# Minibinder design against an ArnR1-like winged helix-turn-helix protein

The target was an archaeal ArnR1-like winged helix-turn-helix domain-containing protein.

Target sequence: MEKARNNRKGVVYNTKILKMGWRTRRQIIIEILRILNREKRGLRITRLMRKVGVNFLMLKPYLKELISLELVEKRPYREAYRLFITSKGQEVNHHFFITDSIEREFGLILYK

Starting binder sequence: MEEIIEEIEEYLEDIRMFVKQLREHIKENGTDDKEAISEYIENISGSYRSVEELLEELKKAIENA

A model of the two together, with the target as the first chain:
């Protein structure tokens, strides 16, 4: 990571606090969709837990919401399931990608 | 047959992960949250039954070889 010249001042620490794991609900949802979009064959929940860096009980409410919004679906497999992004979820993920690309193109620095 | 064995290994890894998380949950929170513990047990049980199903498939694959 490139260090800003003011890294040791309060402005940089506000940015680092956000990066150092105070991920917002929105950021976690975006991360889940991005991961599932790359995994076209579906993903076991344990793999998703590892990639997002959260345990089962933390991940559960996010998955419940995403499934109710029809952005993610469970498909049965044996006595368990795999998680898939839906077509609607792919559209949402694409919008996040476009927004990020526009921000980079115009050099916008956005704090979240 | 190799795919069956690989899948067995994957479910065994899942069991190990859920057991680890259950242990950490109890260490941090005790046993008062019975629902959380039950959900970990359900995930472990589902993975275990998947291994049983895969072993039966492996047995059939050997019989047909």
């Amino acid at each position: 990571m490139e260090k800003a010249r003011n890294n040791r001042k309060g402005v940089v620490y506000n940015t680092k606090i956000l990066k150092m794991g105070w991920r917002t609900r929105r950021q976690i949802i975006i991360e889940i969709l991005r991961i599932l979009n790359r995994e076209k064959r579906g993903l076991r929940i344990t793999r998703l837990m590892r990639k997002v860096g959260v345990n089962f009980l933390m991940l559960k409410p996010y998955l419940k919401e995403l499934i109710s919004l029809e952005l993610v679906e469970k498909r049965p497999y044996r006595e368990a399931y795999r998680l898939f992004i839906t077509s609607k979820g792919q559209e949402v993920n694409h919008h996040f990608f476009i927004t990020d690309s526009i921000e980079r193109e115009f050099g916008l620095i956005l704090y979240k | 047959m190799e795919e069956i064995i690989e899948e067995i290994e994957e479910y065994l890894e899942d069991i190990r992960m859920f057991v680890k998380q259950l242990r950490e949950h109890i260490k941090e929170n005790g046993t008062d949250d019975k629902e959380a513990i039950s959900e970990y047990i359900e995930n472990i049980s589902g993975s275990y039954r998947s291994v049983e199903e895969l072993l039966e498939e492996l047995k059939k694959a050997i019989e047909n070889a």

All structures and outcomes here came from computed predictions, and no affinity was measured.

Trial 1. Together, Y40H and R49D in the binder's second helix were predicted to be severely damaging. Tyr40 had packed against target Phe56 and Leu57, and Arg49 had formed a salt bridge with target Glu79. The variant could not be placed reliably on the target. Histidine is less hydrophobic and aspartate could repel Glu79, so either replacement might have been responsible.

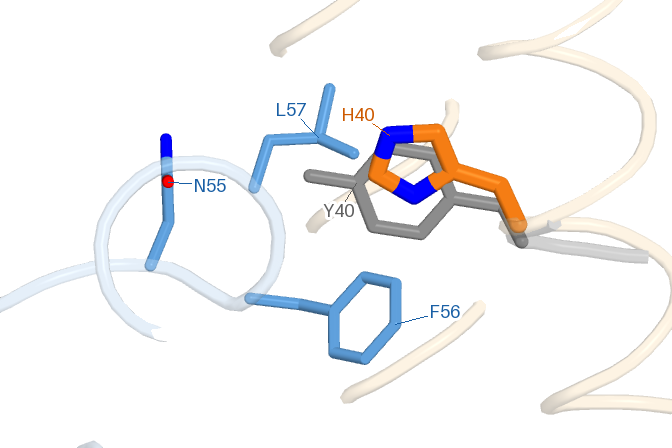
Y40H overlaid on the earlier pose near target Asn55, Phe56 and Leu57, with the old side chain gray, the new one orange and target residues blue. These views use one predicted model apiece and draw its polar contacts as dashes; the text goes by what most predictions agree on, which may be fewer bonds.

Trial 2. F18L, in the first helix, was predicted to diminish binding. Phe18 had rested against target Thr46, Met49 and Phe56. The variant's position was uncertain, but leucine may have been too small to cover this largely hydrophobic patch.

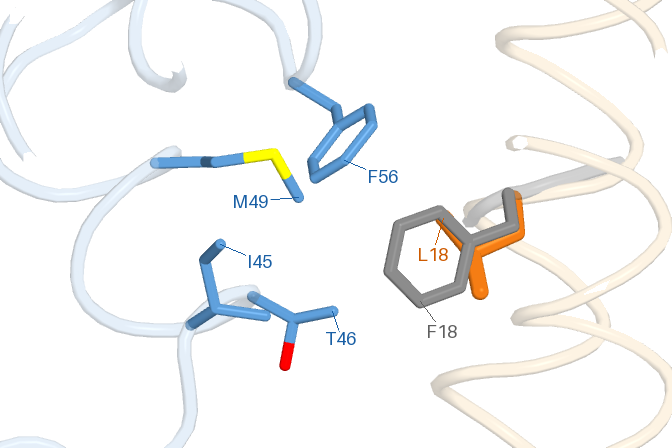
F18L overlaid on the earlier pose near target Ile45, Thr46, Met49 and Phe56.

Trial 3. The replacement E53A was predicted to be tolerated, without improving on the starting design. Binder Glu53 had formed a salt bridge with target Arg78 while lying near the like-charged Glu79, whereas alanine simply touched Glu79. Losing an attraction and a repulsion together may have evened out.

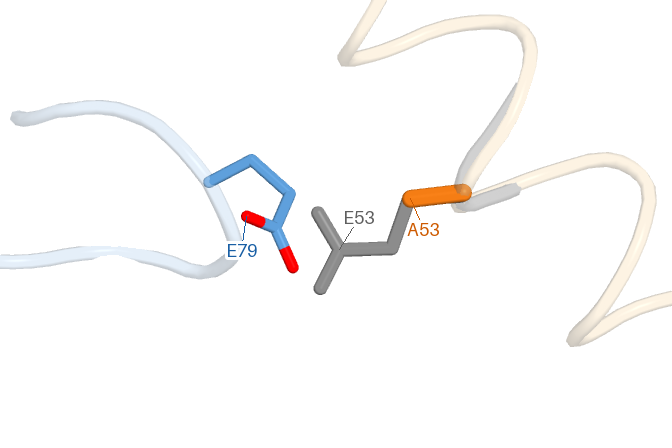
E53A beside target Glu79, with the old binder overlaid on the new pose.

Trial 4. With D14N and N43R, the binder was predicted to bind far more weakly. Asp14 had made a salt bridge to target Arg44 and a hydrogen bond to Thr46, while Asn43 only grazed target Phe56. No dependable binding arrangement emerged. Removing the negative charge was a plausible cause, though the bulky new arginine could also have interfered.

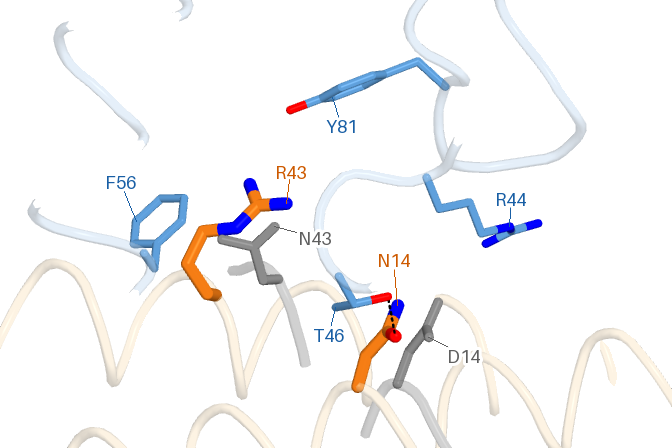
D14N and N43R with target Arg44, Thr46, Phe56 and Tyr81.

Trial 5. E10R was predicted to be damaging. Glu10, in the binder's first helix, had packed against target Arg44 and paired with its charge. The modelled complex became unreliable, probably because the replacement turned that attraction into repulsion.

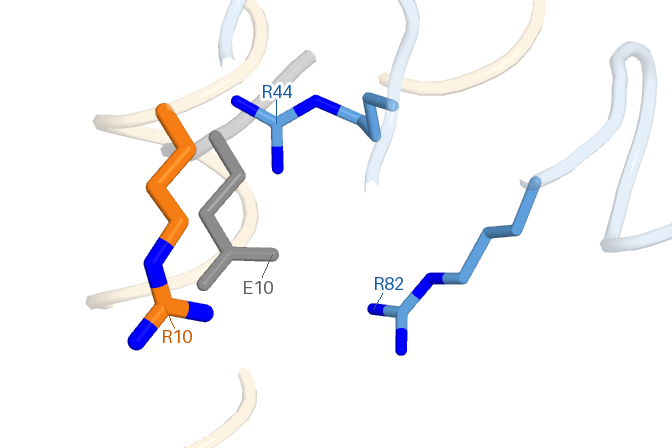
E10R with target Arg44 and Arg82.

Trial 6. Combining E10Y with L54E was predicted to diminish binding sharply. Tyrosine could not reproduce binder Glu10's salt bridge to target Arg44, and glutamate replaced a leucine that had lain against target Arg78. With no trustworthy placement for the variant, the effects could not be separated.

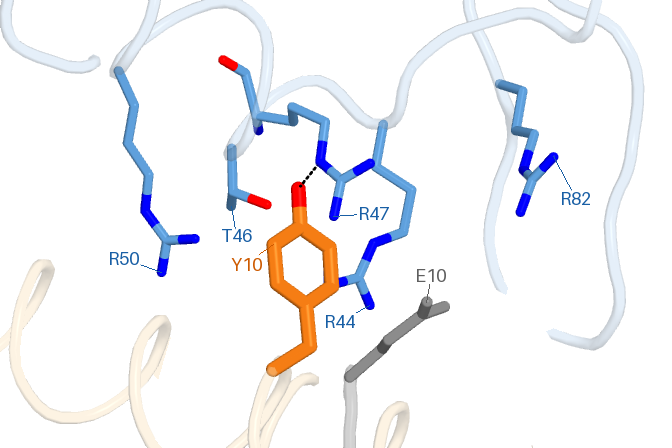
E10Y with target Arg44, Thr46, Arg47, Arg50 and Arg82.

Trial 7. A36Y and E57L, both in the second helix, were together predicted to be highly damaging. Ala36 had sat against target Leu57, and binder Glu57 had formed a salt bridge with target Arg78. How the variant would dock was unclear. Crowding by tyrosine, loss of the charge pair, or both might have contributed.

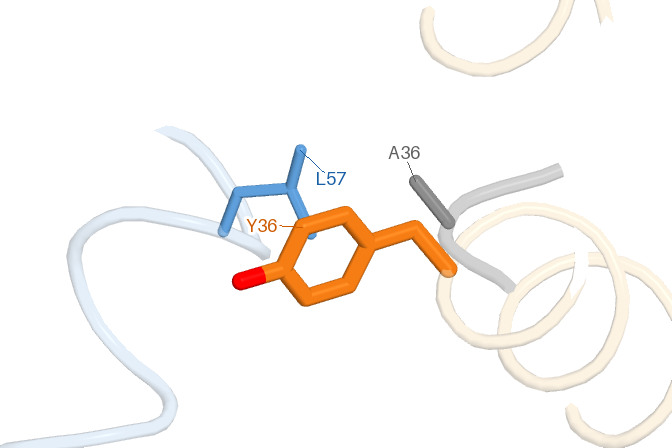
A36Y beside target Leu57.

Trial 8. E39D was predicted to boost binding, and became the best design so far. The shorter aspartate kept the contact with target Phe56 and the salt bridge to Lys60, but no longer packed against that lysine. Binder Glu35 also paired with Lys60, while binder Phe18 lost touch with target Met49. Shortening the side chain may have let the neighbouring acids share the lysine.

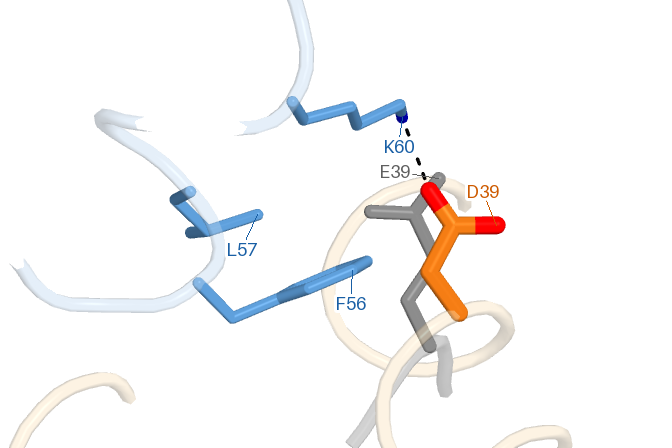
E39D with target Phe56, Leu57 and Lys60.

Trial 9. The pair M17I and I62V was predicted to be advantageous and was carried forward. Binder Met17 had reached target Thr46, Met49 and Arg50, whereas isoleucine touched only Thr46. Position 62 made no lasting target contact with either side chain. A salt bridge appeared between binder Glu10 and target Arg47, but the contacts did not clearly explain the gain or assign it to either replacement.

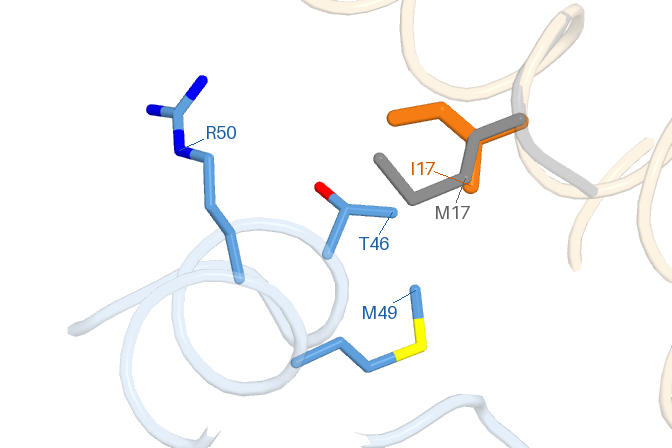
M17I with target Thr46, Met49 and Arg50.

Trial 10. Adding Q21E and S50T gave a binder predicted to bind more tightly, which became the best design so far. Like glutamine, Glu21 packed on target Asn55 and hydrogen-bonded to the backbone of Phe56, where the start of a helix may favor a negative charge. Thr50 kept serine's hydrogen bond to the target Glu79 backbone and added packing on Arg78. Binder Tyr11 gained contact with target Tyr77, while binder Glu7 stopped packing on Arg78 and Glu10 lost its bridge to Arg47. Either replacement could have supplied the benefit.

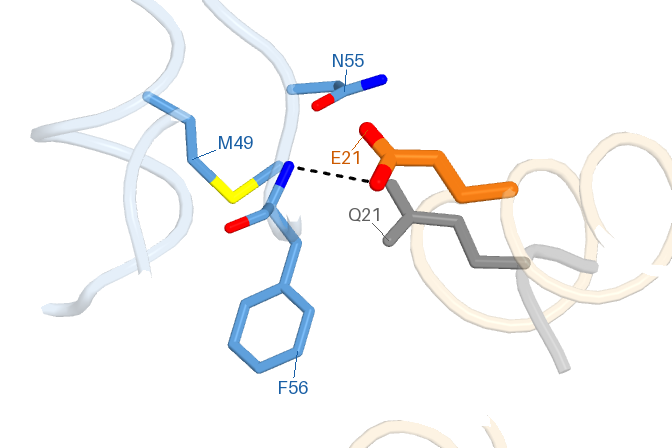
Q21E with target Met49, Asn55 and Phe56.

Trial 11. E21R was predicted to be strongly damaging. Arginine held on to neither target Asn55 nor the Phe56 backbone. Nearby, binder His25 and Ala36 lost contact with target Leu57, and binder Glu35 with Lys60. This end of the interface seemed to need a hydrogen-bond acceptor, which glutamine and glutamate provide and the arginine side chain does not.

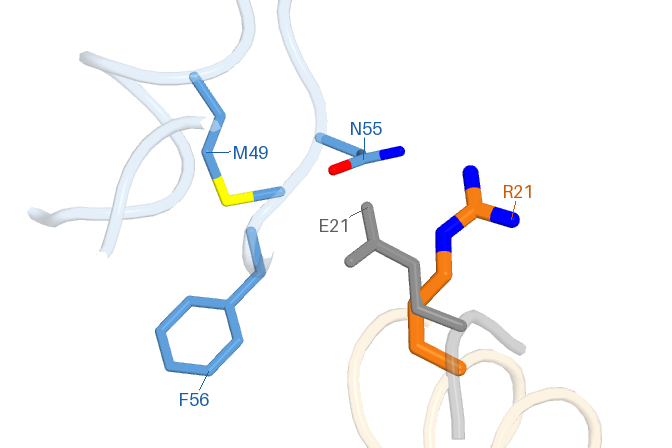
E21R with target Met49, Asn55 and Phe56.

Trial 12. N43L with E53S was predicted to leave binding about the same, and neither was kept. Binder Asn43 by now hydrogen-bonded to target Tyr81, and leucine instead packed against Tyr81 and Phe56. Ser53 gave up the salt bridge to target Arg78 but also avoided Glu79's charge. Binder Phe18 traded contact with target Phe56 for Met49. The gains and losses may have balanced.

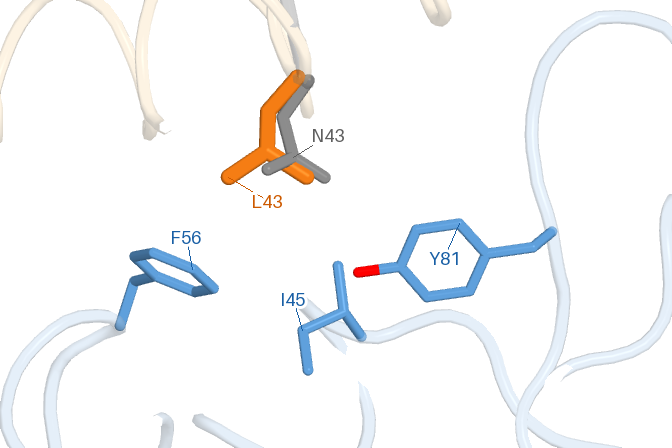
N43L with target Ile45, Phe56 and Tyr81.

Trial 13. E7Q was predicted to be tolerated, and was not adopted. Glutamine preserved the hydrogen bond to target Tyr77 but lost the packing on that ring and the salt bridge to Arg78. Binder Tyr11 also left Tyr77, while Phe18 regained target Met49. A charge at position 7 appeared dispensable, perhaps because other binder acids still served Arg78.

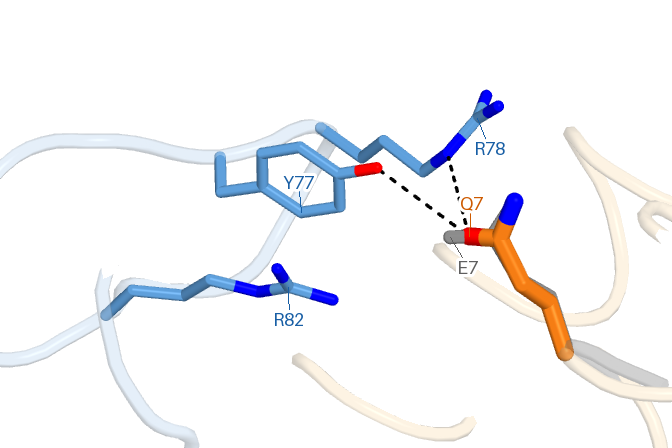
E7Q with target Tyr77, Arg78 and Arg82.

Trial 14. Together, E42Q and E57D were predicted to be neutral, leaving the best design so far unchanged. Binder position 42 had no steady target partner before or after, and Asp57 retained the salt bridge to target Arg78, suggesting that either acid could reach it. Binder Glu7 switched from Arg78 to Arg82, and Glu53 came to rest against target Glu79.

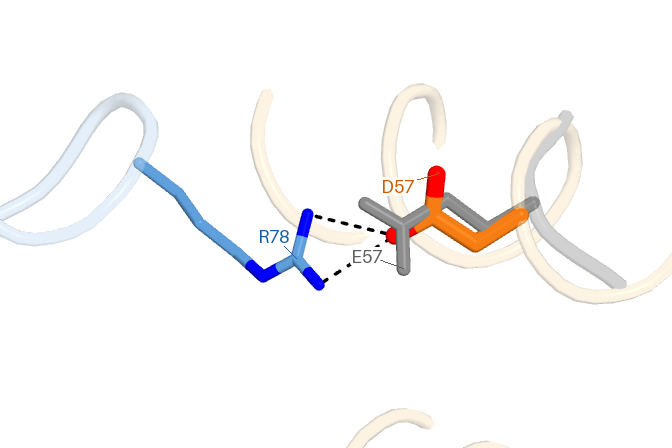
E57D beside target Arg78.

Trial 15. The variant carrying Y40W and T50R was predicted to bind much more weakly. Tryptophan still packed on target Phe56 and Leu57. The new arginine, however, lost the hydrogen bond to the target Glu79 backbone and brought positive charge up against Arg78. Binder Glu7 lost its bonds to target Tyr77 and Arg78, and Tyr11 also left Tyr77, despite some new packing elsewhere. T50R looked the likelier cause, though it was not tested alone.

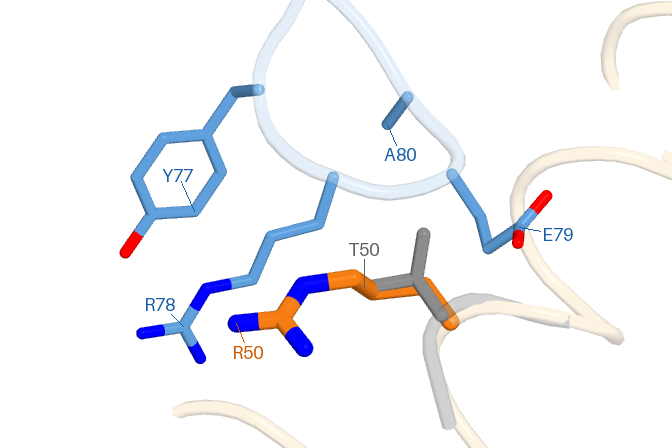
T50R with target Tyr77, Arg78, Glu79 and Ala80.

Trial 16. E10I plus R49I was predicted to diminish binding greatly. The isoleucines still touched target Arg44 and Glu79, respectively, but could not form salt bridges with them. Binder Thr50 also lost its hydrogen bond to the Glu79 backbone. The result fitted a need for an acid at position 10, although Ile49 may have contributed.

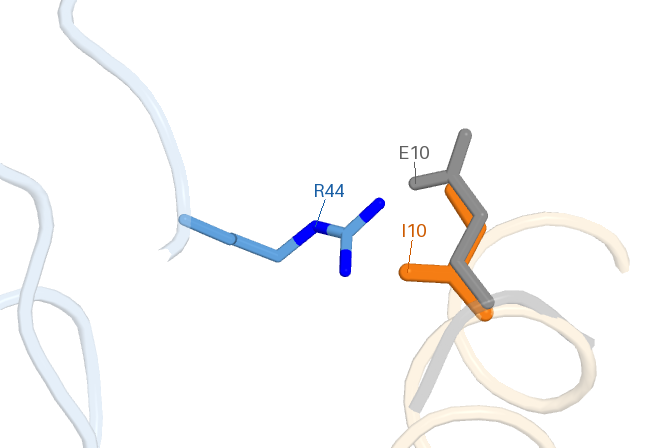
E10I beside target Arg44.

Trial 17. On its own, R49L was predicted to be tolerated, and was not carried forward. Leucine kept the packing against target Glu79 without the salt bridge, which therefore seemed dispensable. This pointed toward E10I as the problem in the previous trial, with the caveat that isoleucine suits a helix less well than leucine.

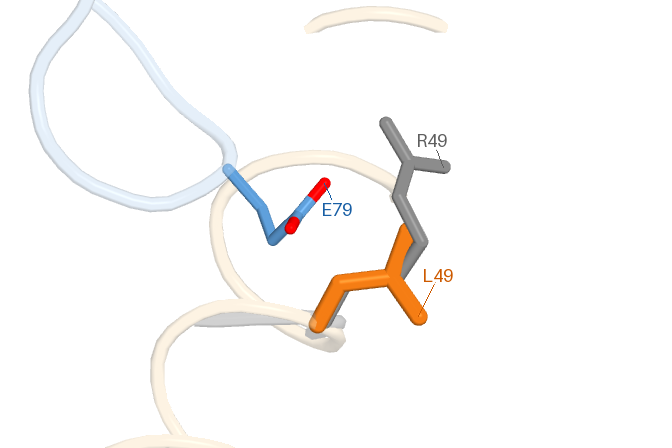
R49L beside target Glu79.

Trial 18. Y40L was predicted to make little difference to binding, so tyrosine stayed. Leucine covered the same target residues, Phe56 and Leu57. Binder Glu21 added packing on Phe56 and hydrogen bonds to target Asn55 and the Leu57 backbone, with no net benefit. Hydrophobic contact apparently sufficed at position 40, even without a ring.

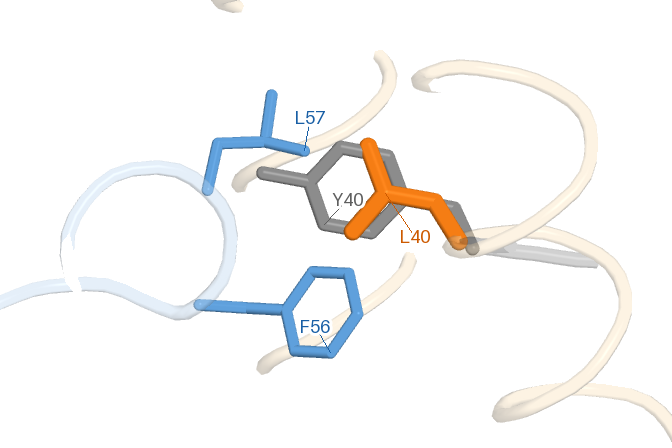
Y40L with target Phe56 and Leu57.

Trial 19. F18A combined with E21F was predicted to be severely damaging. Binder Phe18 had packed against target Ile45, Thr46 and Phe56, and Glu21 had bonded to the Phe56 backbone. The variant had no convincing docked position. Alanine removed hydrophobic bulk and phenylalanine removed the acceptor, so both probably contributed, in line with the earlier single replacements at these positions.

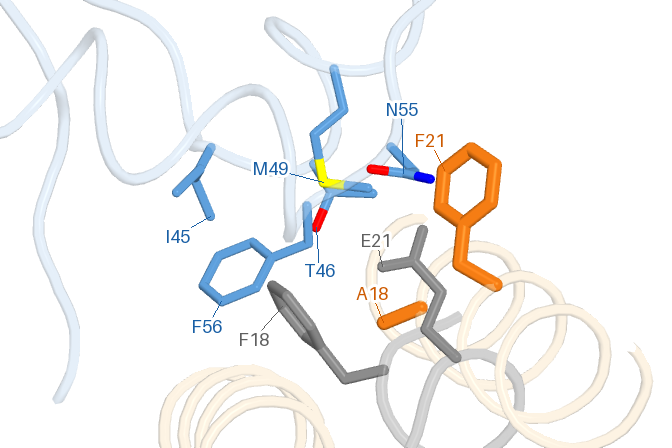
E21F and F18A with target Ile45, Thr46, Met49, Asn55 and Phe56.

The best design overall came from trial 10 and carried M17I, Q21E, E39D, S50T and I62V. It was predicted to bind far more tightly than the starting design, with a confidently modelled interface.

Final binder sequence: MEEIIEEIEEYLEDIRIFVKELREHIKENGTDDKEAISDYIENISGSYRTVEELLEELKKAVENA

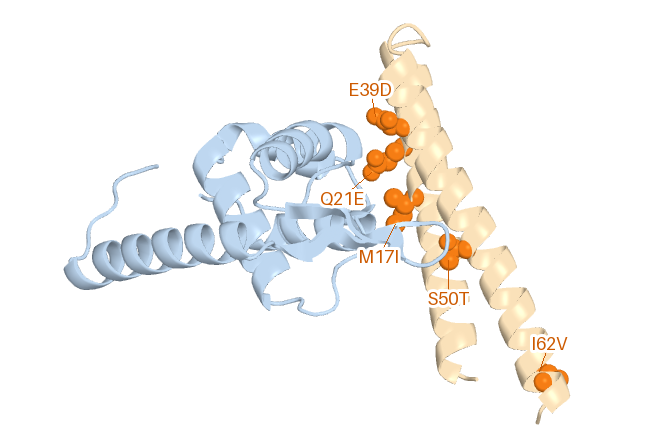
The whole final complex, with the target pale blue, the binder pale orange and side chains that differ from the start as orange spheres.

Against this target, the predictions favored a hydrophobic core flanked by acidic side chains. In the core, binder position 18 preferred phenylalanine against target Ile45, Thr46 and Phe56, while tyrosine or leucine served at 40 against Phe56 and Leu57. Around it, the models favored glutamate at binder position 10 facing target Arg44, an acceptor such as glutamate at 21 for the Phe56 backbone, and aspartate at 39 beside Lys60.

Evidence from paired replacements, and so less certain, supported keeping binder Asp14 by target Arg44 and Thr46, a small residue at 36 by Leu57, and a small hydroxyl-bearing residue at 50 for the Glu79 backbone. It also supported Leu54 and an acid at 57 beside target Arg78. The charges at binder positions 7, 49 and 53 could each be removed at little predicted cost. The predictions argued against shrinking Phe18, placing arginine at 10 or 21, and probably putting arginine at 50, next to the target's own Arg78.